Scientist: The target is a DOMON-like domain-containing protein from Pseudomonadota: MPAPRVHSFALTPHPATPSRAVRAVGGRVSPVPGGMLVTYVLEGDLDRVRVPETKAPGFADDLWRHTCCEAFVAVRGEPGYCEFNFSPSGEWAVYRFKRPRERQDLDAGCDREALDPHVTVCRSGDRLELDAVMRLDRLSPGCLGAHVRLGLSAVVEDRDGALSYWALRHPLDAPDFHHPEAFALELDEVRD

The starting antibody Fv is: VH: QVQLVQSGAEVKKPGSSVKVSCKASGGRINNDIISWVRQAPGQGLEWMGGIFPAPGKANYAQKFQGRVTITADESTSTAYMELSSLRSEDTAVYYCARGEVGHGGLAFIVWGQGTTVTVSS VL: QSVLTQPPSVSEAPRQRVTISCSGSSSNIEYELVNWYQQLPGKAPKLLIYYNNQRPSGVSDRFSGSKSGTSASLAISGLQSEDEADYYCAAGHMSPTSVVFGGGTQLTVL

Here is the predicted structure of the unmutated complex.
């Protein structure tokens, strides 16, 4: 079997929320045992970006109200999907959905704290890099050997409080990261 | 807290135009969609169109295409709806409403107080 | 084009539960998110439910929403006299941007 590939990506700002501070958002998805490492790279005038200050790592809601990187994971053959939110603060969230935007509890046997993506952030010049690990095997053991579709996105808050919404695809007149067509990255099978 | 305040009631003759304003206070509108919805006496709600203020892009319901113009001025946080070639059936209360493009989208979380437009000869 | 059908009126006794339906088609409701509005007499509409089943801050948990296929429902439990109002469902899409309201349902609390 060939080794799983690294996938580079570029996100596009939604036309309804034009970018003023950041000129590019992109990164890569790299395989790791049981899941994947996602690296987001924000390039631009970072002094004009509100970057959440570092906090104790942990689960938090509403991270998307500020600068936040996001990943949506749909496992082929299973209904619904999961959303991961990665804050530059080190806070994170994971949610399960049975249909677009309709929440569902995580499986009773799923240890939410074991899903900690260990967010790390590095800023150098006009670049901000965020790394996060998604342990899909800890989310759903059935994901091993399964094909995965991935939606990648980011919310960027500028110093005026305006939000720009970045995604692989924007099928609608307004941002909708939950739209199935936004899950535009097909991945190799998740391996041990 | 965000509010939408609309201009006052209008009495118009058939064939004329009306322009209604909708000013947002307590926030910026650049993350919004601002819609116009009307309600004739005893009738239901009818979407006329909406605008994304940052790019200035408007969309219109087919029924009103060609008669309605929706604009926005980010610097004053004000949206406008102009309806031309007025007829008696355009007598209605006209509402502006806003939703956040990244939160709820076309769910209108804030509504203006409404503007009564009466068209009579 | 698209039509969302609501019953013109419903009634129920105080402290009981009522359900208001909103029926559409595959082209307007099956793939769209449904919102619900309350309109008290002489007032502007107020958002009660968005994204099929979510409540804005400040809306009582007596109000709930659901959607299945081409049908959506608003449920109101523990009915109170102040719930007497017109209720509208709405659906929309942004390709291109368009919104459709249902015809409205007048709720009477007997």
């Amino acid at each position: 079997m060939p080794a799983p590939r690294v996938h580079s990506f570029a996100l596009t700002p939604h036309p309804a929320t034009p970018s003023r501070a950041v000129r590019a958002v992109g990164g890569r998805v790299s395989p790791v045992p049981g899941g994947m490492l996602v690296t987001y790279v924000l390039e631009g005038d970072l002094d004009r970006v509100r970057v959440p200050e570092t906090k104790a790592p942990g689960f938090a809601d509403d991270l998307w109200r500020h600068t936040c990187c996001e990943a949506f994971v749909a496992v082929r053959g299973e209904p619904g999907y999961c959303e991961f939110n990665f804050s530059p603060s080190g806070e994170w969230a994971v949610y399960r959905f049975k249909r677009p935007r309709e929440r569902q509890d995580l499986d009773a046997g799923c240890d939410r704290e074991a899903l900690d993506p260990h967010v790390t952030v590095c800023r150098s010049g006009d670049r901000l890099e965020l790394d996060a690990v998604m342990r899909l095997d800890r989310l759903s053991p059935g994901c091993l050997g399964a094909h995965v579709r991935l939606g990648l996105s980011a919310v960027v808050e500028d110093r005026d409080g305006a939000l720009s919404y970045w995604a692989l695809r924007h099928p609608l007149d307004a941002p909708d990261f939950h739209h199935p067509e936004a899950f535009a990255l097909e991945l190799d099978e998740v391996r041990d | 807290q965000v509010q939408l305040v609309q201009s006052g009631a209008e009495v118009k003759k058939p064939g004329s135009s009306v322009k209604v304003s909708c000013k947002a206070s307590g926030g910026r509108i650049n993350n919004d969609i601002i819609s116009w919805v009307r309600q004739a006496p005893g009738q239901g709600l009818e979407w006329m169109g909406g605008i994304f203020p940052a790019p200035g892009k408007a969309n219109y319901a087919q029924k009103f295409q060609g008669r309605v113009t929706i604009t926005a001025d980010e610097s004053t946080s004000t949206a406008y709806m102009e309806l031309s070639s007025l007829r008696s059936e355009d007598t209605a209360v006209y509402y502006c409403a806003r939703g956040e493009v990244g939160h709820g989208g076309l769910a209108f979380i804030v509504w203006g107080q409404g503007t009564t437009v009466t068209v009579s000869s | 084009q698209s039509v969302l059908t609501q019953p013109p009126s419903v009634s129920e006794a105080p402290r009981q539960r009522v359900t208001i339906s909103c029926s559409g088609s595959s082209s307007n409701i099956e793939y769209e998110l449904v919102n619900w509005y309350q309109q008290l007499p002489g007032k502007a509409p107020k958002l009660l439910i968005y994204y099929n089943n979510q409540r804005p801050s400040g809306v009582s948990d007596r109000f709930s929403g659901s959607k299945s296929g081409t049908s959506a429902s608003l449920a109101i439990s523990g009915l109170q006299s102040e719930d007497e109002a017109d209720y509208y469902c709405a659906a929309g899409h942004m390709s291109p941007t368009s919104v459709v309201f249902g015809g409205g349902t007048q709720l009477t609390v007997l």

Colleague: All structures and binding effects here are predictions from modelled interfaces, not measurements.

Scientist: Numbering each chain sequentially, the first step is heavy F52R with light S95K. What happens?

Colleague: Heavy Phe52 rests against target Ala16, Asp173 and Ala174, while light Ser95 grazes target Pro171, Leu172 and Asp173. The pair ranks far lower than the start, which remains our reference. No reliable arrangement emerges, and neither mutation can be blamed alone.

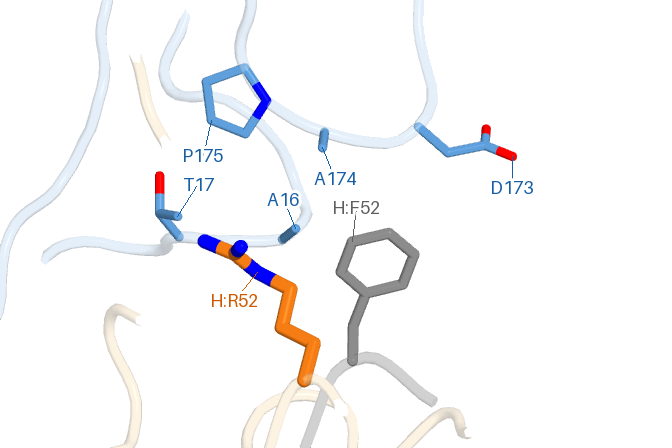
Heavy F52R, old side chain gray and new orange, with target Ala16, Asp173 and Ala174 in blue. Only one of the repeated predictions is pictured each time, with dashes for its possible hydrogen bonds; the discussion ignores those that don't recur across predictions.

Scientist: What about heavy G102E?

Colleague: The glycine, in CDR-H3, only brushes target Tyr165. This mutation is predicted to bind better and becomes the reference. The antibody shifts, and the glutamate lies against target Trp64, with a backbone hydrogen bond to target Arg101. Filling this space probably outweighs repulsion from the target's nearby Glu70 and Glu83.

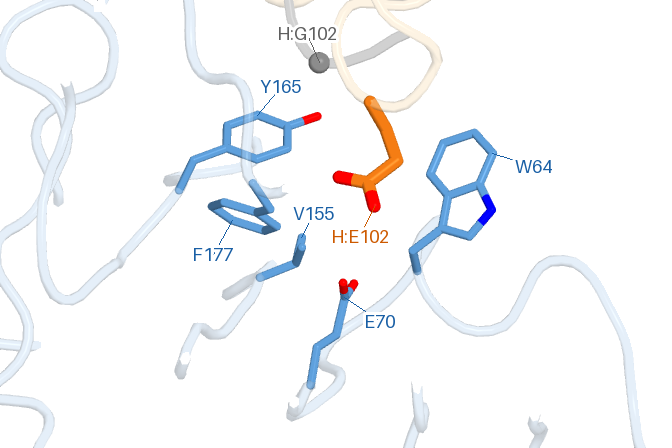
Heavy G102E with target Trp64, Glu70 and Tyr165.

Scientist: And heavy N31W?

Colleague: The asparagine, in CDR-H1, contacts target Leu163 and Tyr165. The ranking is about level, so the reference stays. Tryptophan meets target Ala16, Thr17 and Ala162 instead, apparently trading one patch for another.

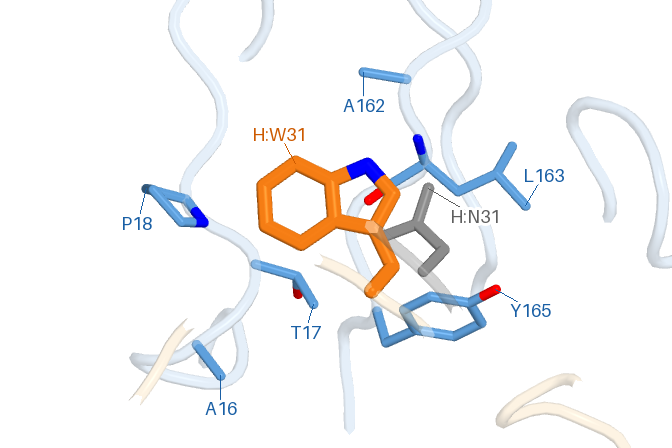
Heavy N31W with target Ala16, Thr17, Ala162 and Leu163.

Scientist: How does heavy H103Y fare?

Colleague: The histidine sits against target Trp64. Replacing it is predicted to destabilize the complex greatly, so it stays. There is no dependable structure to inspect, but tyrosine may be too long for the site.

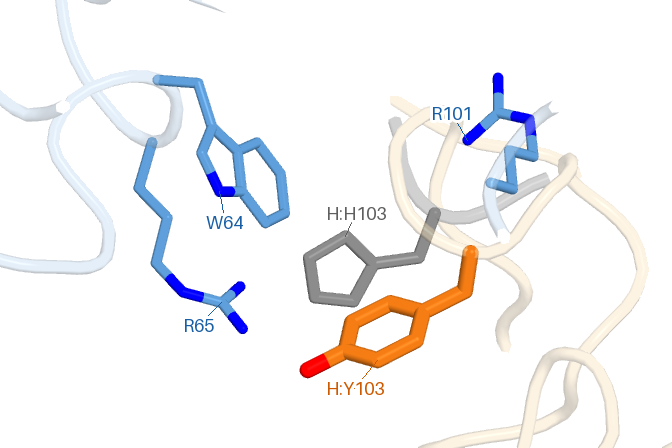
Heavy H103Y with target Trp64, Arg65 and Arg101.

Scientist: What does heavy K57Y/G104D do?

Colleague: Heavy Lys57 forms a salt bridge with target Asp173, and heavy Gly104 skims target Arg101. This step ranks far lower and is dropped. The binding mode is uncertain. Losing the charge pair could hurt, as could replacing a flexible loop glycine.

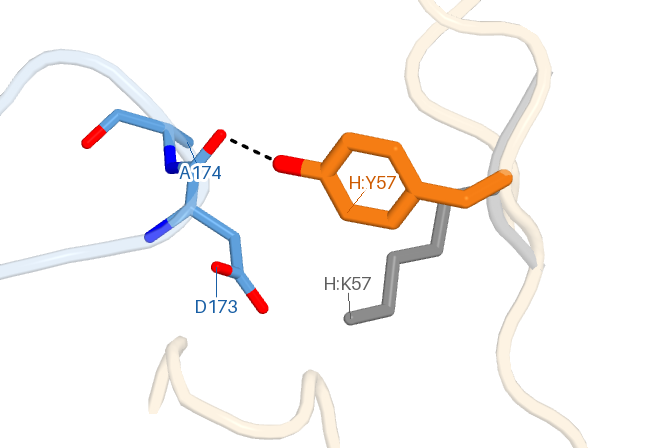
Heavy K57Y with target Asp173 and Ala174.

Scientist: Next is heavy R28S with light S95D.

Colleague: Heavy Arg28 leans on target Ala162, and light Ser95 just reaches target Leu172. The pair is predicted to bind worse, leaving the reference unchanged. Light Asp95 settles against that leucine, but heavy Ser28 has no lasting contact. The arginine's loss may matter, though the effects aren't separated.

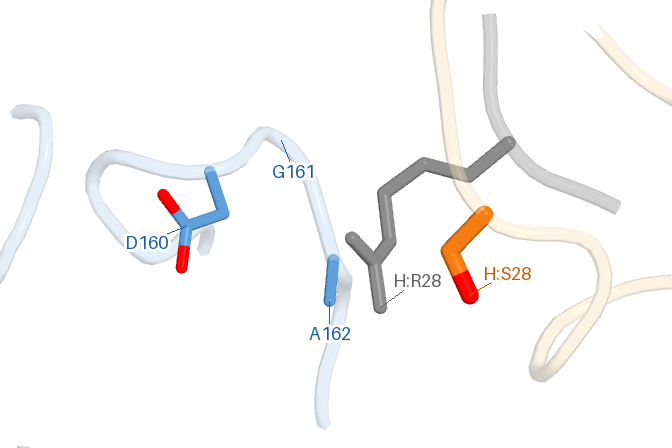
Heavy R28S with target Asp160, Gly161 and Ala162.

Scientist: Suppose heavy H103Y comes with light Q54Y?

Colleague: Heavy His103 contacts target Trp64, while light Gln54 hydrogen-bonds to the target's Arg101 backbone and touches its Arg103. The result ranks far below the reference and is discarded. It gives no trustworthy pose. Since H103Y alone does the same, we learn little about Q54Y.

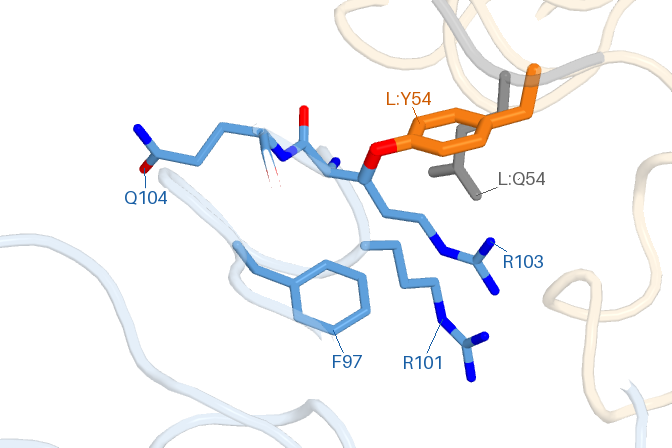
Light Q54Y with target Arg101 and Arg103.

Scientist: What comes of heavy P55S?

Colleague: The proline, in CDR-H2, lies against target Ala16. Serine is predicted to stabilize the complex greatly, giving a new reference. It only grazes target Ala16 and Asp173, but heavy Val101 now meets target Tyr165, and light Met94 meets target Arg101. The local contacts don't explain so large a gain; perhaps removing the rigid proline lets the loop relax.

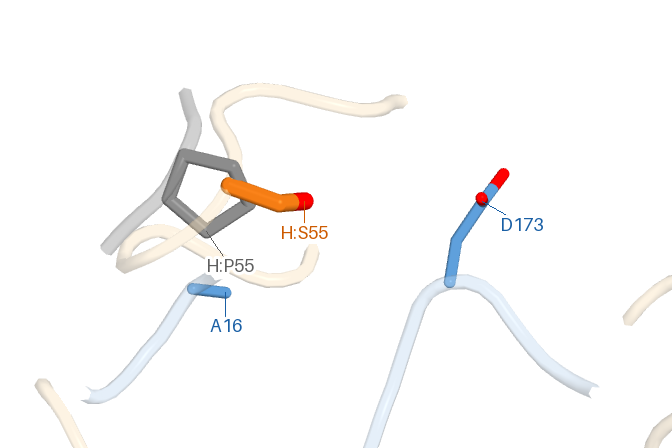
Heavy P55S with target Ala16 and Asp173.

Scientist: And heavy G105Y?

Colleague: The glycine has no consistent target partner. The mutant is predicted to bind far worse and is set aside. Tyrosine reaches target Ala174 and Pro175, hydrogen-bonding to the latter's backbone, but heavy Asn31, Glu100 and Glu102 lose their respective contacts with target Leu163, Trp64 and Phe177. Its bulk seems to displace them.

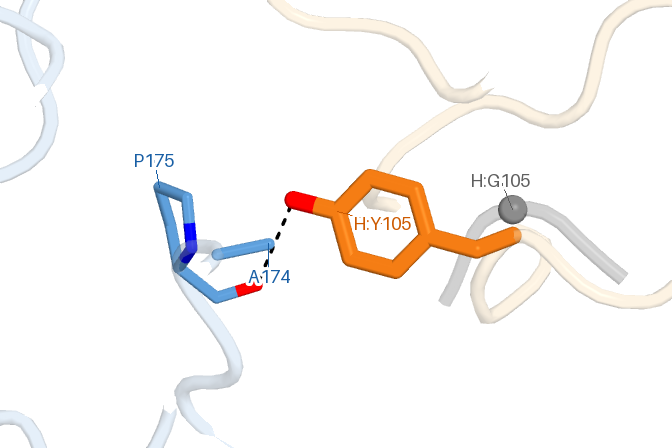
Heavy G105Y with target Ala174 and Pro175.

Scientist: How about heavy F52W with light N52G?

Colleague: Heavy Phe52 covers target Ala16, Ala174 and Pro175, and light Asn52 hydrogen-bonds to target Glu102. Predicted binding is about unchanged, so the reference holds. Tryptophan keeps the ring's contacts and adds target His14 and Thr17, while glycine gives up the hydrogen bond. The effects may cancel, or both may be small.

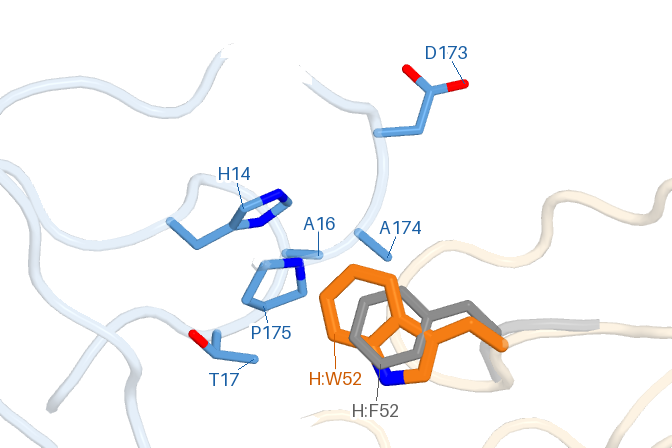
Heavy F52W with target His14, Ala16, Thr17 and Pro175.

Scientist: And heavy F52V?

Colleague: Again, the phenylalanine spans target Ala16, Ala174 and Pro175. Valine ranks far lower and isn't kept. Of those three it reaches only Ala174, suggesting that a broad aromatic ring is needed to bridge the two target loops.

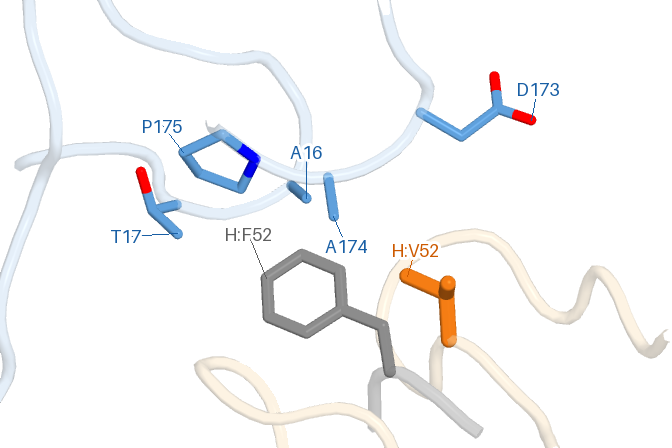
Heavy F52V with target Ala16, Ala174 and Pro175.

Scientist: What happens with heavy E100W/E102F?

Colleague: Both glutamates touch target Trp64. Heavy Glu100 also forms a salt bridge with target Arg65, while heavy Glu102 contacts target Phe177 and Arg101. The pair is predicted to destabilize the complex severely and is dropped. No clear pose results; the lost salt bridge or crowding by two large rings could be responsible.

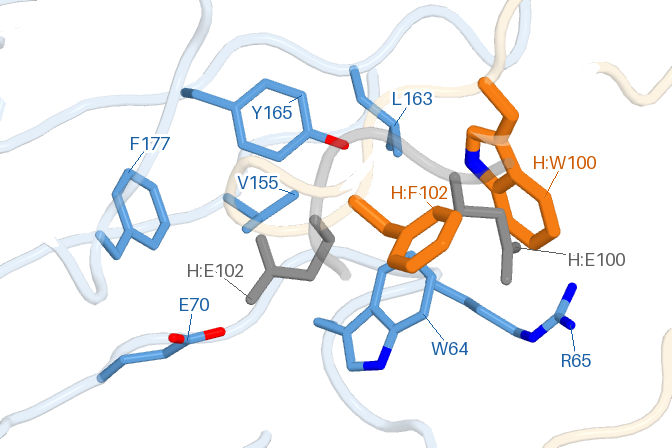
Heavy E100W/E102F with target Trp64, Arg65 and Phe177.

Scientist: Then heavy E102H with light Y31D?

Colleague: Heavy Glu102 rests on target Trp64 and Phe177, near the target's acidic Glu70 and Glu83. Light Tyr31 brushes target Arg99. This step ranks higher and becomes the reference. Histidine nestles among target Trp64, Tyr165 and Phe177 and hydrogen-bonds to target Glu70, while light Asp31 makes no persistent contact. Exchanging repulsion for a hydrogen bond plausibly helps, though neither mutation is tested alone.

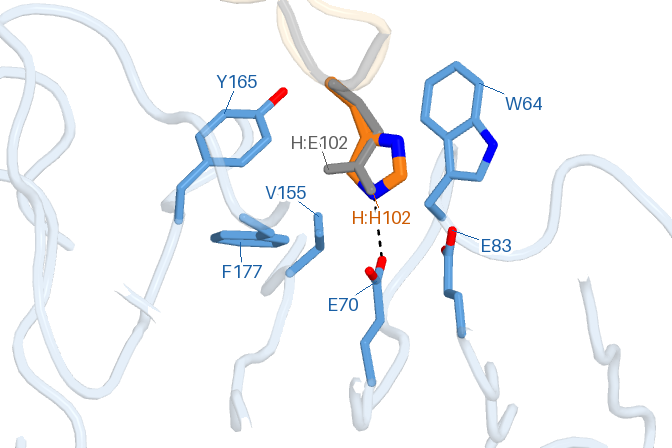
Heavy E102H with target Trp64, Glu70, Tyr165 and Phe177.

Scientist: What does light L33I do?

Colleague: The leucine, in CDR-L1, lies across target Arg101 and Glu102. Isoleucine is predicted to bind worse, so leucine stays. The new side chain merely skims target Glu102, and backbone hydrogen bonds from heavy His103 to target Arg101 and light Glu30 to target Arg99 disappear. Branching nearer the backbone probably spoils the fit.

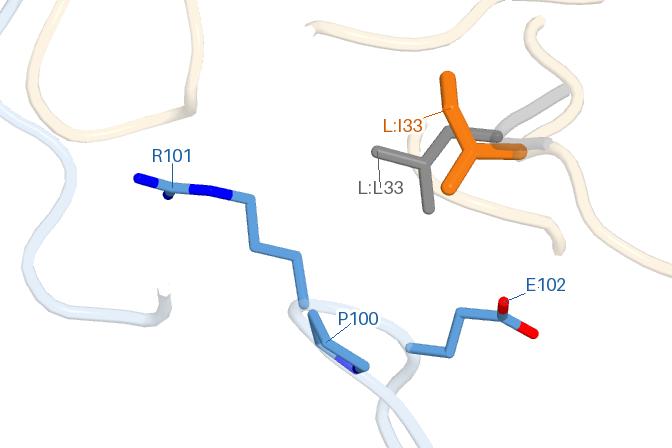
Light L33I with target Pro100, Arg101 and Glu102.

Scientist: Which design is best overall?

Colleague: The one with heavy P55S/G102H and light Y31D, which ranks far higher than the start: VH: QVQLVQSGAEVKKPGSSVKVSCKASGGRINNDIISWVRQAPGQGLEWMGGIFPASGKANYAQKFQGRVTITADESTSTAYMELSSLRSEDTAVYYCARGEVHHGGLAFIVWGQGTTVTVSS VL: QSVLTQPPSVSEAPRQRVTISCSGSSSNIEDELVNWYQQLPGKAPKLLIYYNNQRPSGVSDRFSGSKSGTSASLAISGLQSEDEADYYCAAGHMSPTSVVFGGGTQLTVL

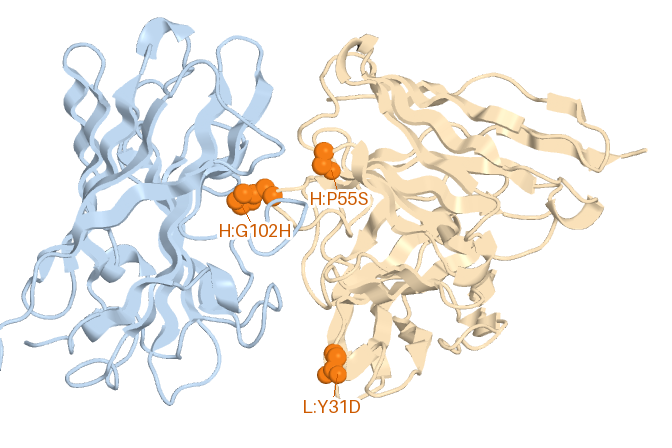
The final complex, target pale blue and binder pale orange, with side chains that differ from the start as orange spheres.

Scientist: So what does this target want from a binder?

Colleague: The predictions favor CDR-H3 gathered around target Trp64, with histidines at heavy 102 and 103 and heavy Glu100 paired with target Arg65. They also favor an aromatic ring at heavy 52, serine over proline at heavy 55, and leucine at light 33. Heavy Arg28 and Lys57, paired with target Asp160 and Asp173, look worth keeping, although, like heavy Glu100, they change only alongside other mutations. The predictions argue against tyrosine at heavy 103 or 105, a small side chain at heavy 52, and isoleucine at light 33.